# Minibinder design against a Mycobacteriaceae anti-sigma factor antagonist

Target sequence: MVFGLQRKPDGGERAGRLRAVVEQRGSACLVHAQGAVDAANLGVWHGLVAGAAAGTTAPGPLIVDAGGLEFMGVGAFAVLLEESARCRARGITLHLVSSQPVVARVVAATGLERDLAFSPTVDEALAAAPLRADIDHHG

Starting binder: SPEGGPLTELEQIFPYLAELFHNELQELLDKAIAEGDKEDEKKYSEKLERLERVAEKYWKLMVEARIKGDDEKNEELAKEFFRAILKIHKD

Computed backbone of the complex, before any changes:
Amino acid sequence: MVFGLQRKPDGGERAGRLRAVVEQRGSACLVHAQGAVDAANLGVWHGLVAGAAAGTTAPGPLIVDAGGLEFMGVGAFAVLLEESARCRARGITLHLVSSQPVVARVVAATGLERDLAFSPTVDEALAAAPLRADIDHHG
Amino acid sequence: SPEGGPLTELEQIFPYLAELFHNELQELLDKAIAEGDKEDEKKYSEKLERLERVAEKYWKLMVEARIKGDDEKNEELAKEFFRAILKIHKD
């Protein structure tokens, strides 16, 4: 099977370029990532996700919107899994968002959805996360 | 498909994950060679060899499980493969 993810263009642009915009909505923290996450910028990815997690107040959620990413490597998923576990220990759900079919297939095929919340859109992630947090509130 | 029925979703995504990680390791190896970093060159070359062995092993086992109709084993093997490549990545 040919690798379905697009490789970053290397003609005149820096490989592994990664940008993010961080947005707060109440207790929710949204990270809107653009570009690509590969081995060359994995440390930047880790810092973005961990930094956003540190700035998120329970019950969160922390929403990592990867819909603007052209490419996510295995390391990118590994970072999300580690940070998801750390967030969960703090009462925060880390939620991955991507409308890219290949991301959904990877999450489903690997069983990642048990360790990493996933939705195709930010709106669906927001709707799901607040309902779960409110249930734990006991009111 | 010819090997005991259609490929499972896990078997369809398996070569994709293997190729994804292979390409990541190859990029790191290429960079190490270009920079003359012999320690990283050895590290990523060894990870590539390990990935090839692990991918061949798990693919064979998954196909055998599907042919025998053992869907539960097929699923467990795919998840074991994913955990194995995460371990290669981390090491």
């Amino acid at each position: 099977m040919v690798f379905g993810l697009q490789r970053k263009p290397d003609g005149g642009e820096r490989a592994g370029r990664l940008r993010a915009v961080v947005e707060q909505r109440g207790s929710a923290c949204l990270v809107h990532a653009q570009g690509a996450v590969d081995a060359a910028n994995l440390g930047v990815w880790h810092g973005l996700v961990a930094g956003a997690a540190a700035g998120t107040t329970a019950p969160g959620p922390l929403i990592v919107d990867a819909g603007g990413l052209e490419f996510m490597g295995v390391g990118a998923f590994a970072v999300l899994l580690e940070e998801s576990a750390r967030c969960r220990a703090r009462g925060i759900t880390l939620h991955l968002v991507s409308s890219q079919p290949v991301v959904a297939r990877v999450v489903a095929a690997t069983g990642l959805e048990r360790d990493l919340a996933f939705s195709p859109t930010v709106d669906e992630a927001l709707a799901a996360a607040p309902l779960r947090a409110d249930i734990d509130h006991h009111g | 498909s010819p090997e005991g029925g259609p490929l499972t979703e896990l078997e369809q995504i398996f070569p994709y994950l293997a190729e994804l990680f292979h390409n990541e390791l190859q990029e790191l190896l290429d960079k190490a060679i270009a920079e003359g970093d012999k320690e990283d060159e050895k590290k990523y070359s060894e990870k590539l060899e390990r990935l090839e062995r692990v991918a061949e092993k798990y693919w064979k086992l998954m196909v055998e499980a599907r042919i025998k109709g053992d869907d539960e084993k097929n699923e467990e093997l795919a998840k074991e493969f994913f955990r194995a490549i995460l371990k290669i990545h981390k090491d």

All structures and binding effects described here come from computational prediction, with no laboratory measurement behind them.

## The first helix and its surroundings

The first candidate makes two mutations in the binder's first helix, Ile13→Trp and Leu20→Phe. Ile13 rests against target Arg105, Val106 and Ala109, and Leu20 against target Phe3, Leu5 and Phe71. Predicted binding worsens sharply relative to the starting design. No reliable pose emerges, perhaps because one or both rings crowd the interface.

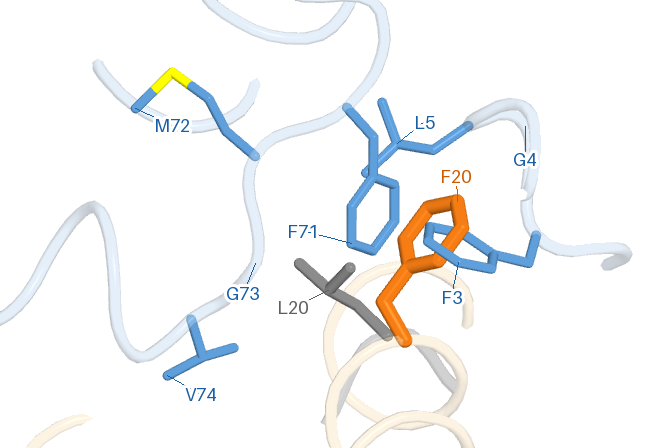
Leu20→Phe overlaid on the earlier pose near target Phe3, Leu5 and Phe71, with the old side chain gray, the new one orange and target residues blue. Only one of the repeated predictions is pictured each time, with dashes for its possible hydrogen bonds; the text follows the consensus of the predictions, so the two can differ.

Phe21→Ile changes a contact with target Val74, while Asn23→Ser changes a residue with no steady partner. The predicted effect is unfavorable. The binder's placement becomes uncertain, so contacts cannot explain the loss.

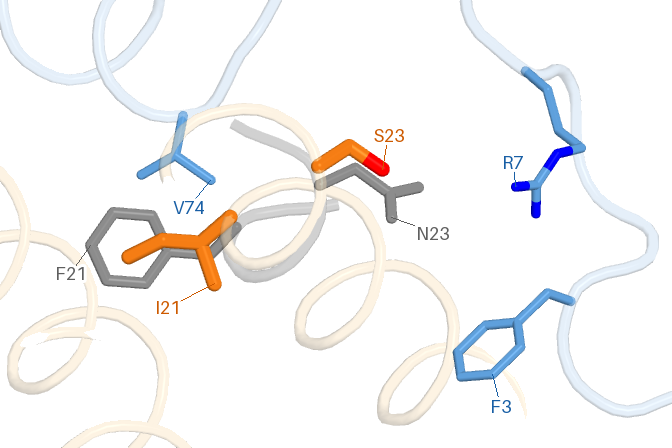
Phe21→Ile and Asn23→Ser near target Phe3, Arg7 and Val74.

Next come Phe21→Trp, Glu24→Met and Phe82→Leu. Phe21 and Glu24 both meet target Val74, with Glu24 also hydrogen-bonding to its backbone and touching Gly73. Phe82, in the third helix, lies against target Thr110 and Leu112. With these in place, predicted binding falls steeply. There is no dependable pose, though methionine's inability to replace that hydrogen bond may contribute.

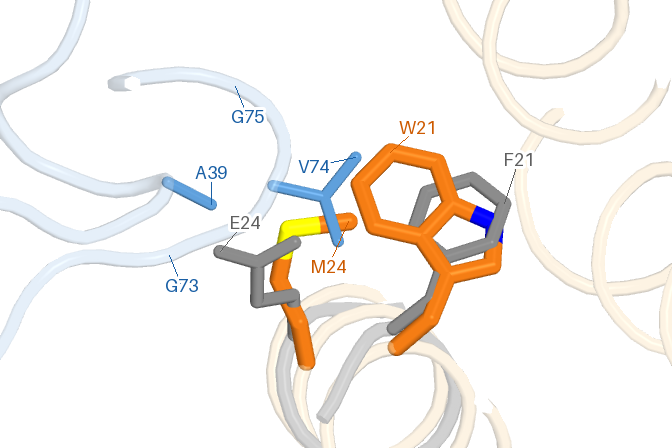
Glu24→Met and Phe21→Trp overlaid on the earlier pose beside target Gly73, Val74 and Gly75.

Leu28→Phe enlarges a side chain that touches target Ala39. Predicted binding holds about level, and the starting design stays. The ring keeps the same partner, and binder Phe14 picks up target Phe3, to no evident benefit.

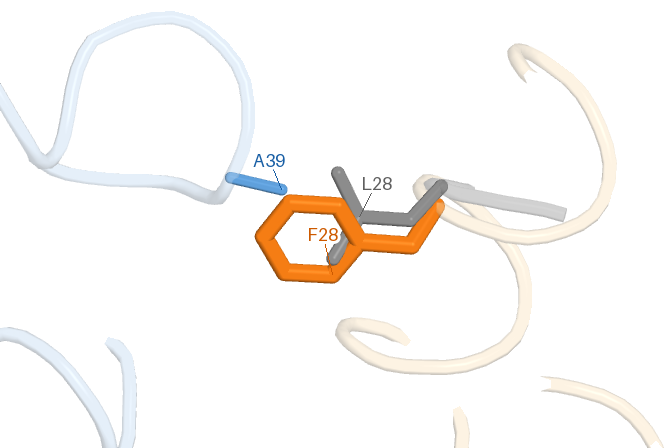
Leu28→Phe beside target Ala39.

Gln12→Lys, Asn23→Asp and Leu61→Gln alter peripheral positions: Gln12 grazes target Arg105, and the others have no steady target contact. The computed effect is unfavorable. No trustworthy pose forms, leaving the cause open; a polar residue at 61 might unsettle the binder's second helix.

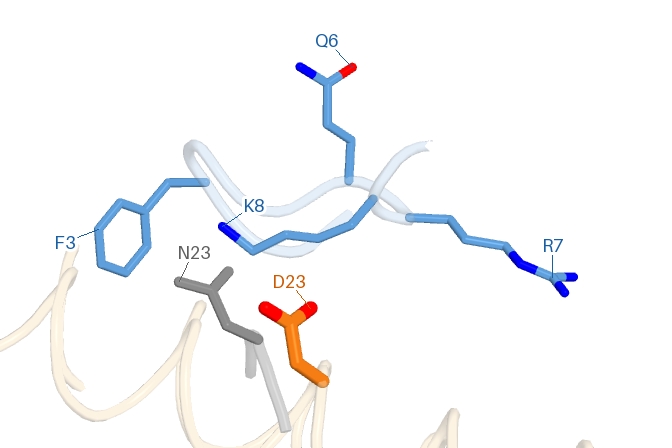
Asn23→Asp near target Phe3, Gln6, Arg7 and Lys8.

## Around target Asp38 and Val74

Glu27→Gln neutralizes a residue that brushes target Asp38, and Asp71→Thr changes a third-helix position with no steady target contact. Predicted binding rises, making this the best design so far. Gln27 hydrogen-bonds to Asp38, while binder Glu9 loses its salt bridge to target Arg105. Replacing a like charge with a hydrogen-bond donor probably helps, although Thr71, still without a partner, may also contribute.

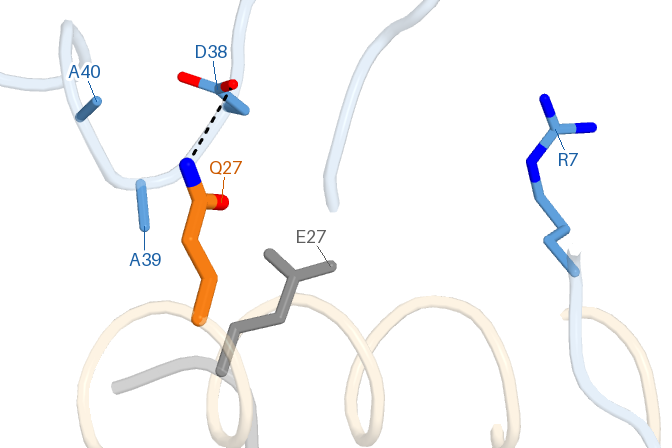
Glu27→Gln near target Asp38, Ala39 and Ala40.

On that background, Phe21→His is tested alone at the contact with target Val74. Predicted binding improves, and His21 carries forward. It still touches Val74, and Gln27 gains a hydrogen bond to the backbone of target Ala39. The smaller ring may let the helix settle better.

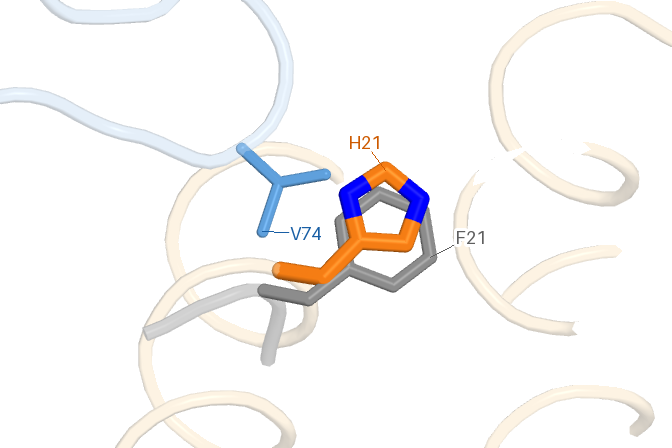
Phe21→His beside target Val74.

Phe14→Leu is paired with Glu24→Lys. Phe14 has no steady partner here, whereas Glu24 hydrogen-bonds to the backbone of target Val74 and Gly75. The predicted effect is strongly unfavorable. The pose is unresolved, but lysine cannot accept hydrogen bonds from backbone NH groups as glutamate can, which makes it the likelier cause.

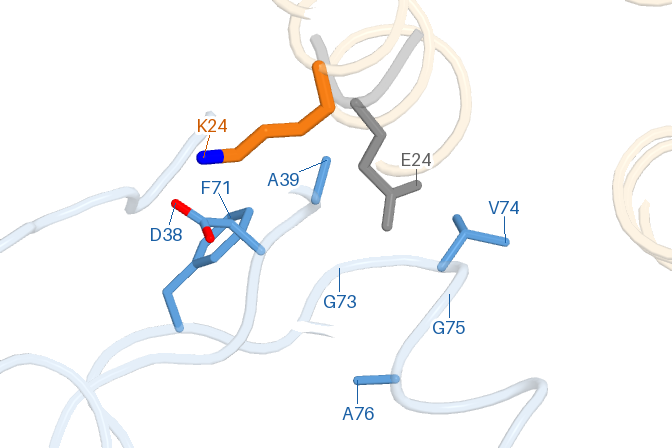
Glu24→Lys overlaid on the earlier pose near target Gly73, Val74 and Gly75.

Ile85→Ala and Leu86→His change the third helix, where Ile85 meets target Val74 and Leu86 meets target Ala78 and Leu81. Predicted binding falls far below the best design so far. No convincing pose remains; a smaller side chain and a more polar one probably cover this hydrophobic patch poorly.

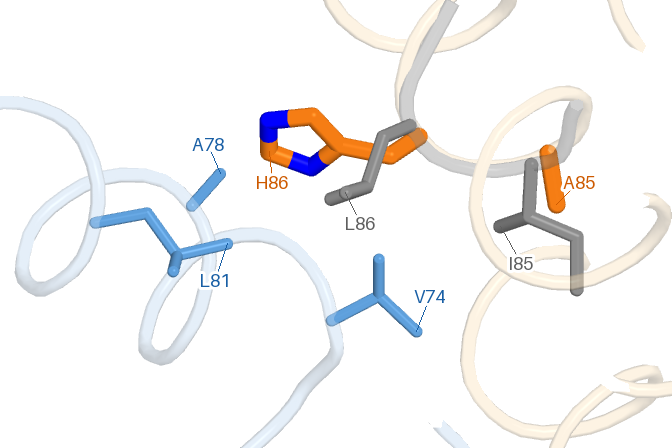
Leu86→His and Ile85→Ala overlaid on the earlier pose by target Val74, Ala78 and Leu81.

Leu28→Phe returns at the contact with target Ala39, now with Gln27 next door. Predicted binding worsens. Phe28 still reaches Ala39, but Gln27 loses its hydrogen bond to target Asp38. The ring may disturb a bond that the starting design never had, which would explain its earlier neutrality.

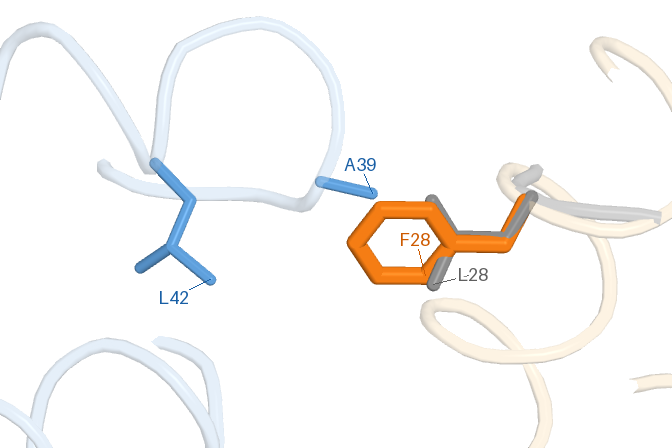
Leu28→Phe near target Ala39 and Leu42, with the old binder overlaid on the new pose.

Glu9→Asp, Gln27→Ser and Thr71→Asp come together. Glu9 only skims target Arg105, Gln27 bonds to target Asp38 and Ala39, and Thr71 has no steady partner. The computed effect is strongly unfavorable. Asp9 forms a salt bridge with Arg105, but Ser27 and Asp71 make no steady contact, and binder Lys79 sits near the like charge of target Arg114. Serine is probably too short to do glutamine's job, though its share of the loss is not isolated.

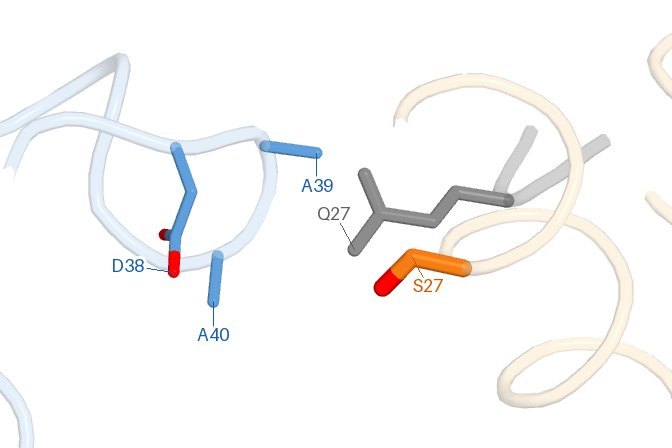
Gln27→Ser near target Asp38, Ala39 and Ala40.

## Around target Arg105 to Gly111 and the adjoining surface

Lys79→Leu replaces a third-helix residue lying against target Thr110 and Gly111. With this single mutation, predicted binding drops steeply. The binder has no well-defined placement; the site may need lysine's long, flexible chain or its charged tip.

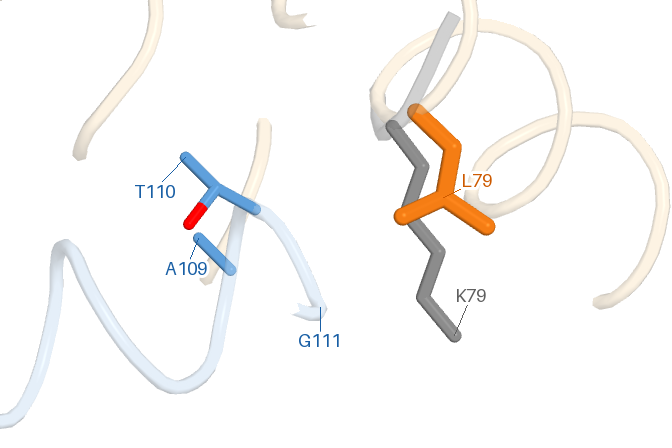
Lys79→Leu overlaid on the earlier pose near target Ala109, Thr110 and Gly111.

Leu10→Pro, Gln12→Lys and His21→Leu all lie in the first helix. Leu10 contacts target Ala109, Gln12 grazes target Arg105, and His21 meets target Val74. Predicted binding improves, and all three enter the best design so far. Pro10 only brushes Ala109, which binder Ile13 now contacts, and Lys12 remains marginal. Leu21 keeps Val74, while binder Ile85 loses it. Leucine plausibly suits that hydrophobic partner, being smaller than phenylalanine without isoleucine's branch near the backbone, but the credit cannot be divided.

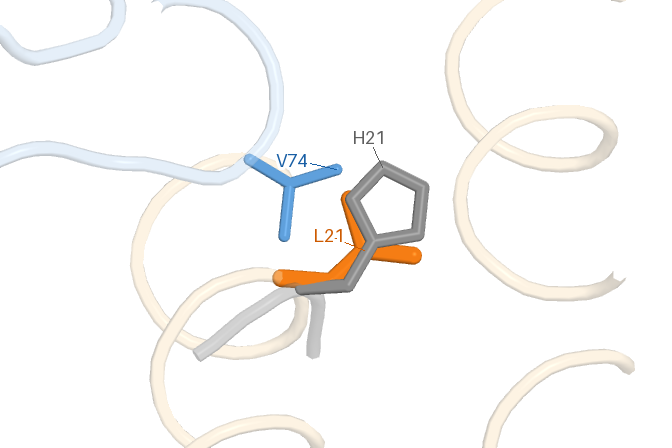
His21→Leu beside target Val74.

Next are Phe14→Tyr, Tyr16→Phe and Glu75→Ala. Phe14 now touches target Phe3, Tyr16 rests on target Val102 and Val106, and Glu75 skims target Ala109. The predicted effect is strongly unfavorable. The pose shifts: Tyr14 and Ala75 have no steady partners, and Phe16 makes only glancing contacts. Binder Ile13 leaves target Arg105 and Val106, and Leu17 leaves target Thr110. New contacts with target Asp38, Ala40 and Asp115 apparently do not compensate.

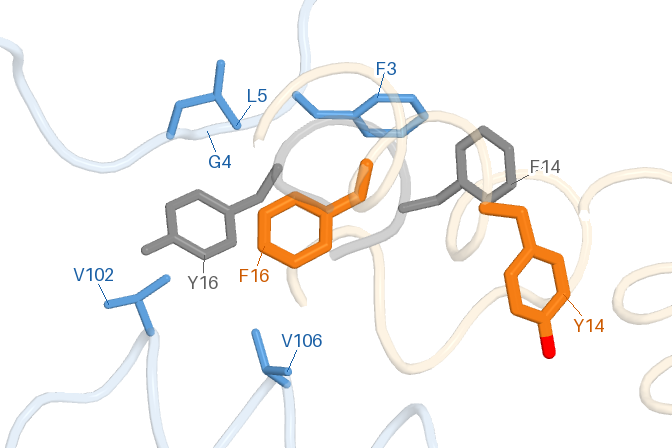
Tyr16→Phe and Phe14→Tyr near target Phe3, Val102 and Val106.

## Along the first and third helices

Leu28→Phe, at target Ala39, is combined with Leu77→Gly, which has no steady target contact. Predicted binding falls sharply. Phe28 keeps Ala39, but Gln27 again loses its bond to target Asp38, and binder Leu17 loses target Thr110. Glycine may add to the damage by loosening the third helix.

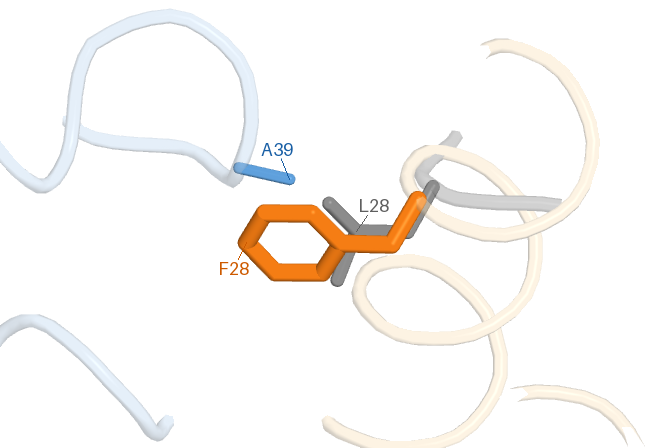
Leu28→Phe next to target Ala39.

Tyr16→Ala, Leu20→Met and Glu24→Pro change three first-helix contacts, respectively with target Val102 and Val106, with Phe71, and with Gly73 to Gly75. Predicted binding worsens greatly. The binder adopts a different pose, with Ala16 at target Arg105, Met20 spanning target Met72 to Val74, Phe77 and Val106, and Pro24 at target Asp38, Phe71 and Gly73. These contacts probably cannot make up for the lost tyrosine ring, glutamate's hydrogen bonds and a proline within the helix.

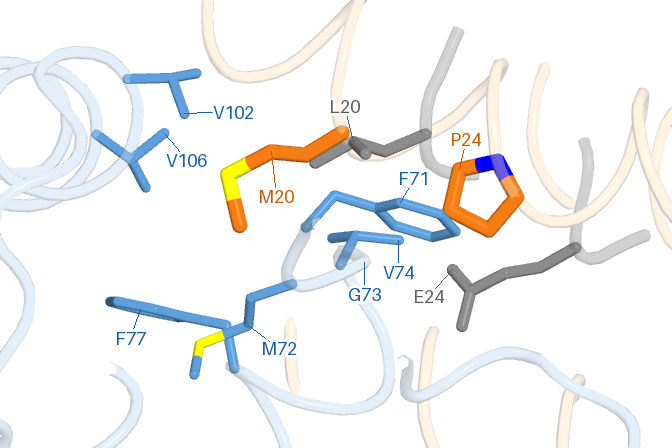
Leu20→Met and Glu24→Pro near target Phe71, Gly73, Val74, Phe77 and Val106.

His22→Trp, Glu75→Tyr and Leu86→Met alter, respectively, a contact with target Leu5, a faint one with Ala109, and one with Ala78 and Leu81. The computed effect is strongly unfavorable. Trp22 has no steady partner and Tyr75 stays marginal. Met86 and binder Ile85 both gain target Val74, and Phe82 gains target Phe77. However, Glu24 loses its packing with Val74 and its bond to target Gly75, and Leu17 loses target Thr110. The third helix may be gaining at the first helix's expense.

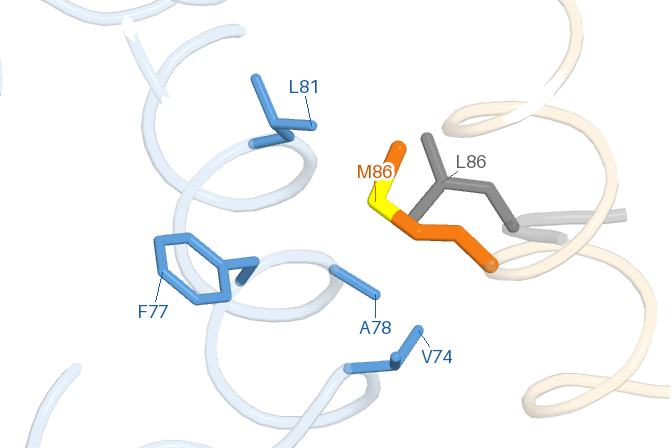
Leu86→Met among target Val74, Phe77, Ala78 and Leu81.

## What the predictions favor

The best design overall carries Leu10→Pro, Gln12→Lys, Phe21→Leu, Glu27→Gln and Asp71→Thr. It is predicted to bind far better than the start, with a confidently modelled interface.

Final binder: SPEGGPLTEPEKIFPYLAELLHNELQQLLDKAIAEGDKEDEKKYSEKLERLERVAEKYWKLMVEARIKGDTEKNEELAKEFFRAILKIHKD

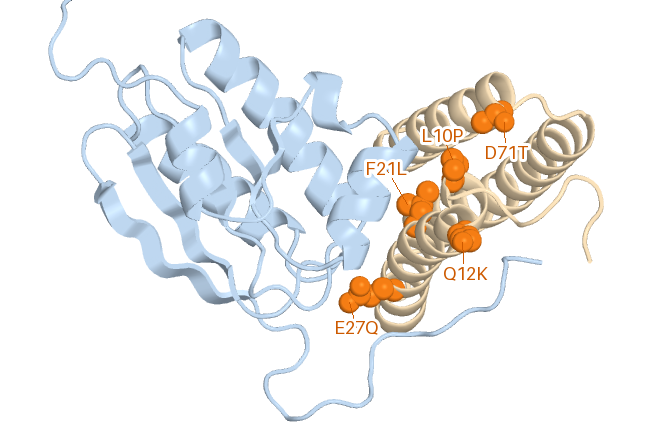
The final complex, with the target pale blue, the binder pale orange and side chains that differ from the start as orange spheres.

The predictions favor a mostly hydrophobic face. On the first helix, Ile13, Tyr16 and Leu17 cover target Val102 to Thr110, Leu20 meets target Phe71, and Phe14 meets target Phe3. Position 21, against target Val74, does best with leucine or histidine. On the third helix, Phe82 covers target Thr110 and Leu112, and Leu86 covers target Ala78 and Leu81. Most of these were changed only in groups, if at all, so their individual weights are uncertain.

Three polar residues complete the face: Glu24 accepts hydrogen bonds from the backbone of target Val74 and Gly75, neutral Gln27 reaches target Asp38 and Ala39, and Lys79 lies along target Thr110 and Gly111. A salt bridge from position 9 to target Arg105 appears secondary.

The predictions argue against leucine at 79 and phenylalanine at 28 beside Gln27. More tentatively, they disfavor replacing Glu24, shortening Gln27, adding bulky rings at 13 or 20, putting tryptophan at 21, and placing glycine or proline in mid-helix.